# A nanobody against the ribosomal silencing factor RsfS

A tryptophan on a β-strand is the landmark of this site on RsfS, the ribosomal silencing factor from Clostridia. Around it lie aromatic and aliphatic side chains from helices and a loop, with glutamates at the edges. All structures and outcomes here are predictions; none rests on measurement.

Target sequence, possibly one domain of the protein: MNAQETARYICEALLERKGKEIDVLHVEHLTSLTEYFVICTATSTTQVKALADSVEYHLKYDHDITPHHIEGFESSTWILLDYGSVLVHVFVPEARKFYNLENLWKDGTPISLKELGVQDEEVQ

Starting nanobody, numbered sequentially rather than by an antibody scheme: QVQLVESGGGSVQAGGSLRLSCAASGYLSDSYIVGWFRQAPGKEREGVAALRVADGSTYYADSVKGRFTVSLDNAKNTVYLQMNSLKPEDTALYYCAALDLLELGSGGGDIFQYWGQGTQVTVSA

That tryptophan is the target's Trp78, and the binder's CDR3 initially meets it with Leu99, Leu104 and Ile111. CDR1 and CDR2 gather around the target's helical Phe98. Both chains start with a Leu101 and a Leu104, so ownership matters. Substitutions are always in the binder, and each design is made from and compared with the reference, the best design so far.

## The helical face and the CDR3 leucines

Tyr59Met + Leu101Met + Phe112Val scores far below the starting reference. Originally, CDR2's Tyr59 rests on the target's Glu94, Ala95 and Phe98, while in CDR3 Leu101 meets the target's Leu101 and Leu104, and Phe112 meets its Phe73. The variant has no reliable pose. Removing two rings may cost too much packing, but the three effects cannot be separated.

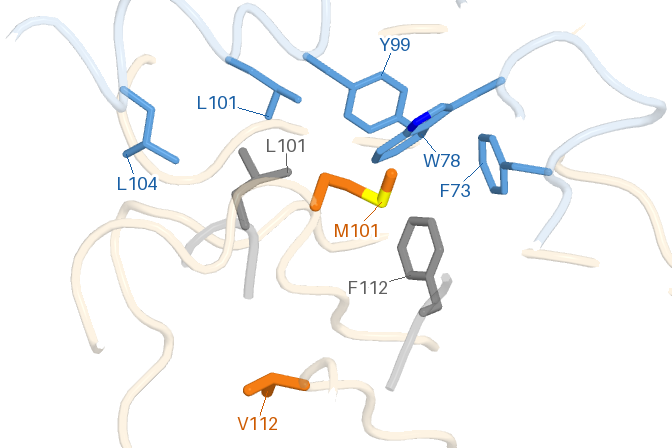
Leu101Met and Phe112Val overlaid on the earlier pose near target Phe73, Trp78, Leu101 and Leu104, with old side chains gray, new ones orange and target residues blue. The close-ups each come from a single predicted structure, whose polar contacts are dashed; the text goes by what most predictions agree on, which may be fewer bonds.

Ile33Leu + Tyr59Phe + Leu101Ser is predicted to bind worse. CDR1's Ile33 packs against the target's Phe98 and Tyr99, whereas leucine only grazes Tyr99. Phe59 keeps Phe98 alone, and Ser101 lies against the target's Leu104 and Trp105. The pose shifts, forming new contacts but taking the binder's Leu99 and Leu104 off Trp78, a plausible cost.

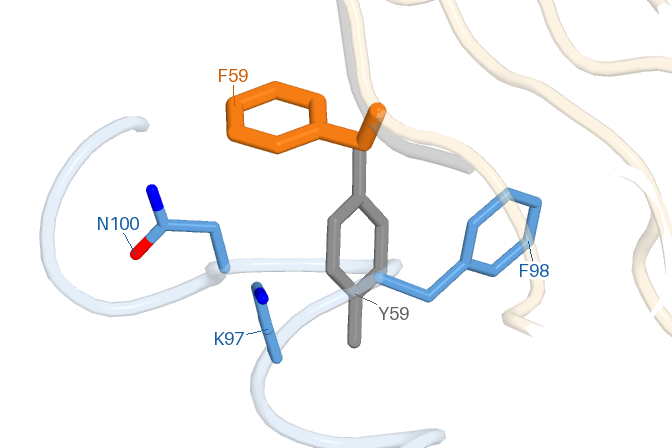
Tyr59Phe near target Lys97, Phe98 and Asn100, with the old binder overlaid on the new pose.

With Leu99Phe + Leu102Asp, predicted affinity is much lower. In the reference, CDR3's Leu99 lies on the target's Trp78, and Leu102 on its Leu104 and Trp105. No dependable pose emerges; a bulkier ring and a carboxylate beside nonpolar surface are both possible causes.

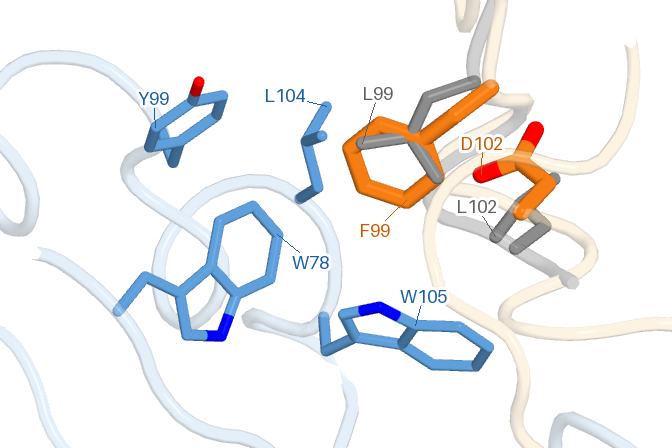
Leu99Phe and Leu102Asp with target Trp78, Tyr99, Leu104 and Trp105.

Leu99Pro + Leu102Tyr is far inferior by the score. The same two leucine contacts are at stake, and again the complex cannot be modelled with confidence. Proline restricts the backbone and tyrosine needs more room, so either could disturb CDR3.

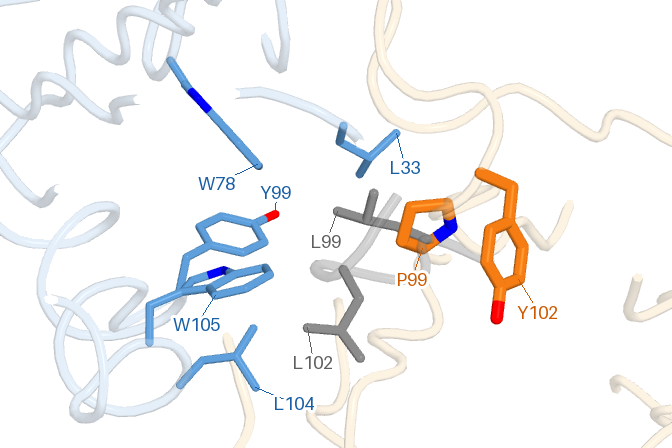
Leu99Pro and Leu102Tyr overlaid on the earlier pose near target Trp78, Leu104 and Trp105.

Arg52Pro is predicted to bind far more weakly. Arg52, in CDR2, packs on the target's Phe98 and hydrogen-bonds to its backbone. This single substitution leaves no credible pose. Proline cannot donate that bond and may also distort the loop.

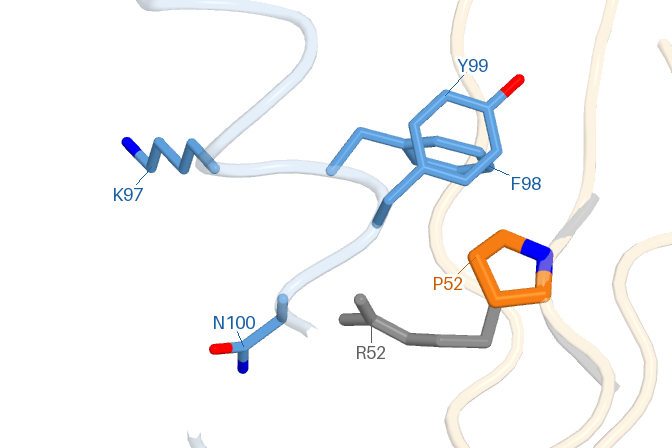
Arg52Pro overlaid on the earlier pose beside target Lys97, Phe98, Tyr99 and Asn100.

Ser57Phe + Leu101Phe + Leu102Asp scores far below the reference. CDR2's Ser57 only brushes the target's Phe98, while the two leucines cover its Leu101, Leu104 and Trp105. The variant's placement is uncertain. Asp102 has now accompanied two such results, though never on its own.

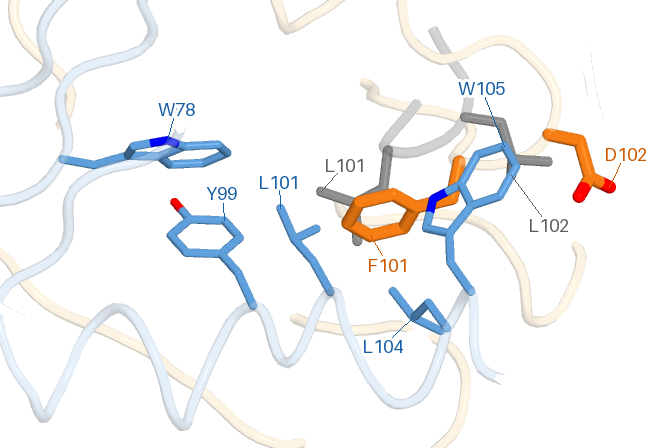
Leu101Phe and Leu102Asp with target Trp78, Leu101, Leu104 and Trp105.

Predicted affinity is also far lower for Arg52Leu + Thr58Phe + Leu99Ile, which yields no trustworthy pose. Leucine cannot make Arg52's hydrogen bond to the target's Phe98, a loss shared with proline. However, CDR2's Thr58, marginally touching Phe98, and Leu99, on Trp78, change too and may contribute.

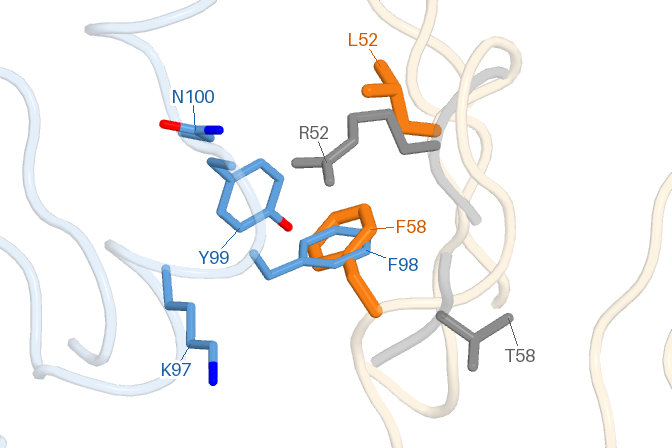
Arg52Leu and Thr58Phe overlaid on the earlier pose near target Lys97, Phe98 and Tyr99.

## CDR3 along the target's loops and strands

Ser106Arg scores above the reference. The CDR3 serine has no persistent contact, whereas arginine reaches Leu33 in a target loop. Its long aliphatic stem probably supplies useful packing, even though the binder's Asp110 now sits near the like-charged target Glu74. This design becomes the reference.

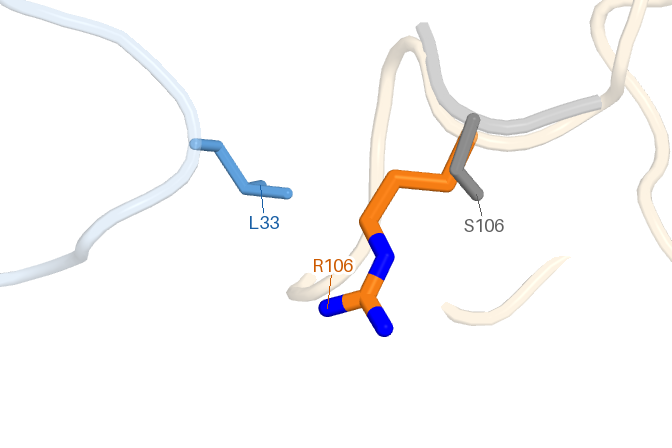
Ser106Arg beside target Leu33.

Gly109Asn + Phe112Tyr, both in CDR3, is predicted to bind more tightly. Gly109's backbone hydrogen bond to the target's Glu71 gives way to a backbone-to-backbone bond between Asn109 and its Gly72. Phe112 barely reaches the target's Tyr99 in this reference, but Tyr112 packs against it and hydrogen-bonds to it, as an added hydroxyl allows.

The binder's Gly105 gains a backbone bond to the target's His69, and Gly107 and Gly108 to its Glu71. The Asp110–Glu74 proximity disappears, as does Leu102's contact with the target's Leu104. A better-seated loop may explain the gain, which belongs to the pair; both are carried forward.

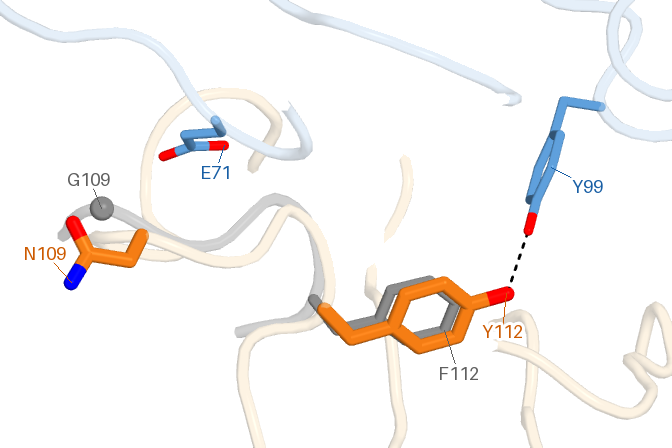
Gly109Asn and Phe112Tyr with target Glu71 and Tyr99.

## Around the two target tryptophans

Leu99Trp + Leu102Thr is predicted to bind much worse. These leucines now rest on the target's Trp78 and Trp105 respectively, and their replacement leaves no convincing pose. Every substitution of Leu99 has ended this way, suggesting a shape-sensitive fit, although each came with other changes.

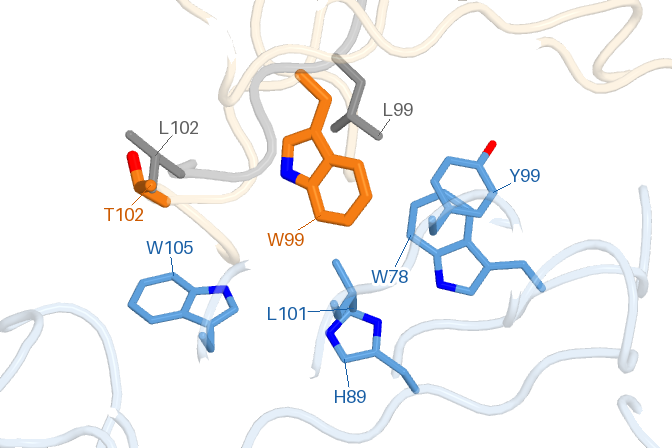
Leu99Trp and Leu102Thr with target Trp78, Tyr99, Leu101 and Trp105.

Leu104Tyr is far inferior by the score. The binder's leucine packs on the target's Trp78 and Leu101; tyrosine keeps Leu101 and reaches Phe37, His89 and Trp105, but leaves Trp78. Leu102 loses Trp105, and the backbone bonds from Gly105 and Asn109 vanish. The larger ring apparently gains its contacts by unseating the rest of CDR3.

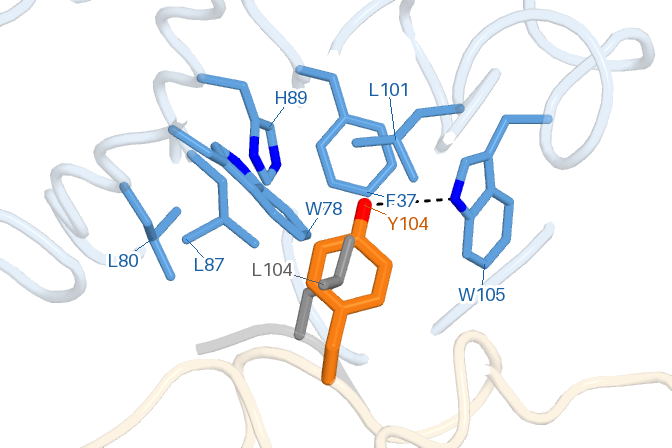
Leu104Tyr among target Phe37, Trp78, His89, Leu101 and Trp105.

Leu102Gln scores about level with the reference. Leucine's packing on the target's Trp105 fades to glancing glutamine contacts with Trp105 and Leu33, while the binder's Leu99 picks up the target's Tyr99. Position 102 evidently tolerates a neutral polar side chain, but the reference stays unchanged.

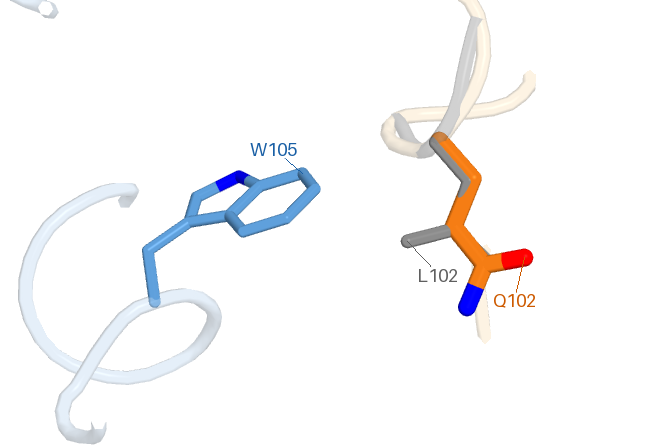
Leu102Gln beside target Trp105.

For Ser57Gly + Leu101Arg + Leu102Gln, predicted affinity is higher. Leucine at 101 touches only the target's Leu104; arginine packs on both its Leu101 and Leu104, hydrogen-bonds to the Tyr99 backbone and makes a backbone bond to Trp105. Gln102 packs on Trp105, and Gly57, like serine, just skims Phe98.

The binder's Ser31, Leu99 and Leu104 gain the target's Leu104, Tyr99 and His89 respectively, while Arg52 loses a bond to the Tyr99 backbone. Since Gln102 alone is neutral, Arg101, with its nonpolar stem and hydrogen-bonding tip, is the likeliest contributor, but it is not isolated. All three enter the reference.

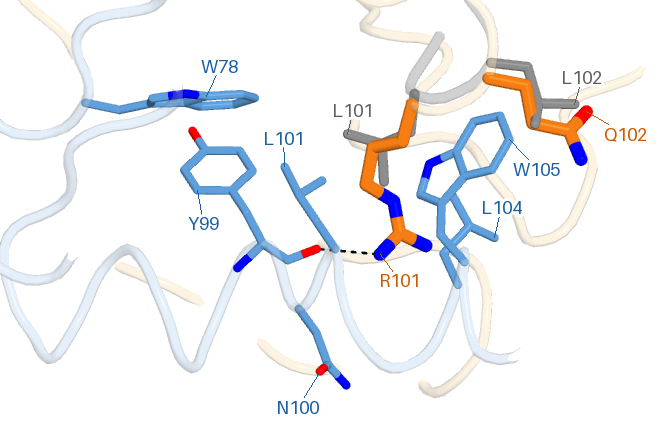
Leu101Arg and Leu102Gln with target Tyr99, Leu101, Leu104 and Trp105.

## CDR2 and the rim of the site

Tyr59Phe + Asp110Gln is predicted to bind much more weakly. Without its hydroxyl, residue 59 keeps the target's Glu94 and Phe98 but loses Ala95. CDR3's residue 110 stays peripheral, grazing the target's Glu71 instead of Gly72. Gln102 gains the target's Leu104 as Ser31 loses it, and Arg101's bond to Trp105 goes. These modest changes do not readily explain so large a drop.

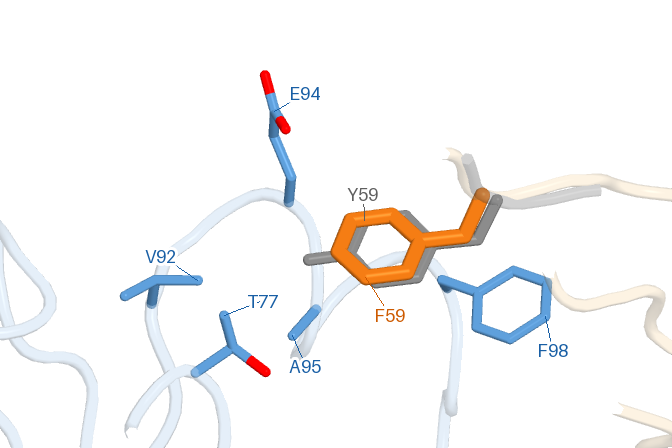
Tyr59Phe with target Glu94, Ala95 and Phe98.

Gly57Met scores far below the reference. Glycine hardly touches the target's Phe98, whereas methionine packs on its Lys97; Arg52 also gains a bond to the Lys97 backbone, and Tyr112 reaches Phe73. However, Ser31 loses the target's Leu104, and the backbone bonds from Arg101 to Trp105 and Gly105 to His69 break. Bulk here may tilt the binder at CDR3's expense, consistent with the earlier design containing Phe57.

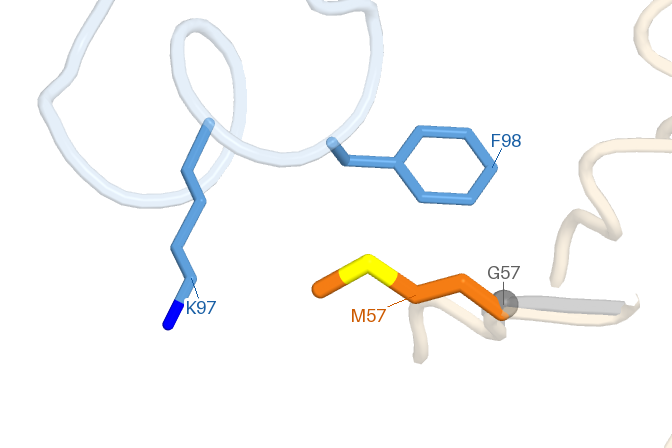
Gly57Met beside target Lys97 and Phe98.

Gly105Tyr + Gly108His is inferior by the score. Gly105's backbone bond to the target's His69 is lost, and tyrosine finds no lasting partner. His108 merely brushes His69 and Glu71, where glycine brushed Glu71. The Ser31 contact and Arg101's bond to Trp105 also go. This stretch of CDR3 may need glycine's flexibility to follow the strand.

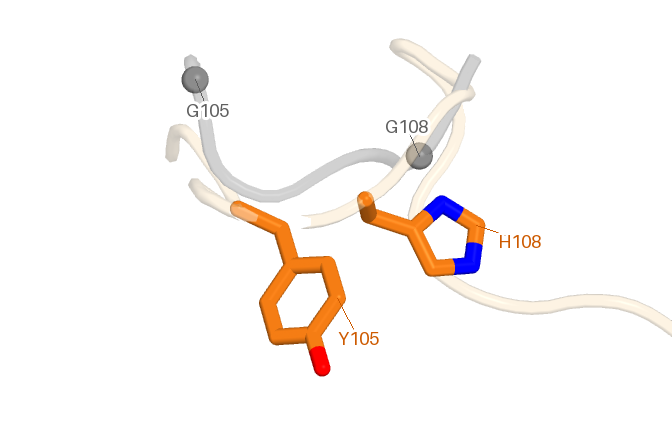
Gly105Tyr and Gly108His, with the old binder overlaid on the new pose and no target residue close enough to draw.

Thr58Val leaves predicted affinity essentially unchanged. Both similarly shaped side chains barely meet the target's Phe98, so the threonine hydroxyl seems to matter little. The reference keeps Thr58.

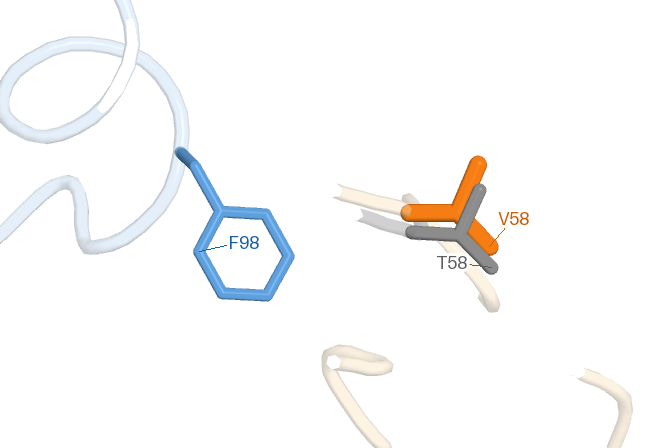
Thr58Val near target Phe98.

## The complete interface

The best design overall carries Ser57Gly + Leu101Arg + Leu102Gln + Ser106Arg + Gly109Asn + Phe112Tyr. It scores far above the start, and its interface is modelled with confidence.

Final sequence: QVQLVESGGGSVQAGGSLRLSCAASGYLSDSYIVGWFRQAPGKEREGVAALRVADGGTYYADSVKGRFTVSLDNAKNTVYLQMNSLKPEDTALYYCAALDRQELGRGGNDIYQYWGQGTQVTVSA

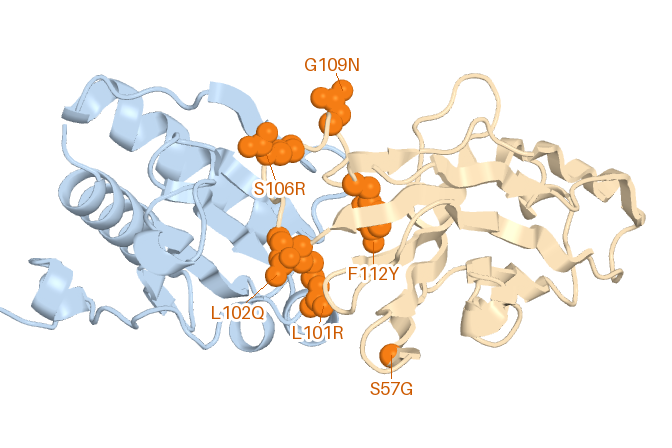
The final complex, with the target pale blue, the binder pale orange and side chains that differ from the start as orange spheres.

The predictions favor a binder that holds the target's helical face and strand surface together. Around the target's Phe98, they favor Ile33 and Tyr59 for packing and Arg52 for a backbone hydrogen bond, with a small residue at 57. On the target's Trp78, they favor aliphatic side chains: Leu99, Leu104 and Ile111, the last never varied.

At the margins, the modelled interface suits side chains that are both polar and able to pack: Arg101 across the target's Tyr99, Leu101 and Leu104, Arg106 on its Leu33, and Tyr112 on its Tyr99. Gly105, Gly107 and Asn109 supply backbone bonds to the target's His69, Glu71 and Gly72. Position 102 accepts leucine or glutamine, and 58 threonine or valine.

The clearest things to avoid, each scoring far lower on its own, are proline at 52, methionine at 57 and tyrosine at 104. Replacing Leu99 or Tyr59, placing aspartate at 102 and enlarging the glycines at 105 and 108 also look unfavorable, though only combinations support this. Added bulk is disfavored where it costs the Trp78 packing or CDR3's backbone hydrogen bonds.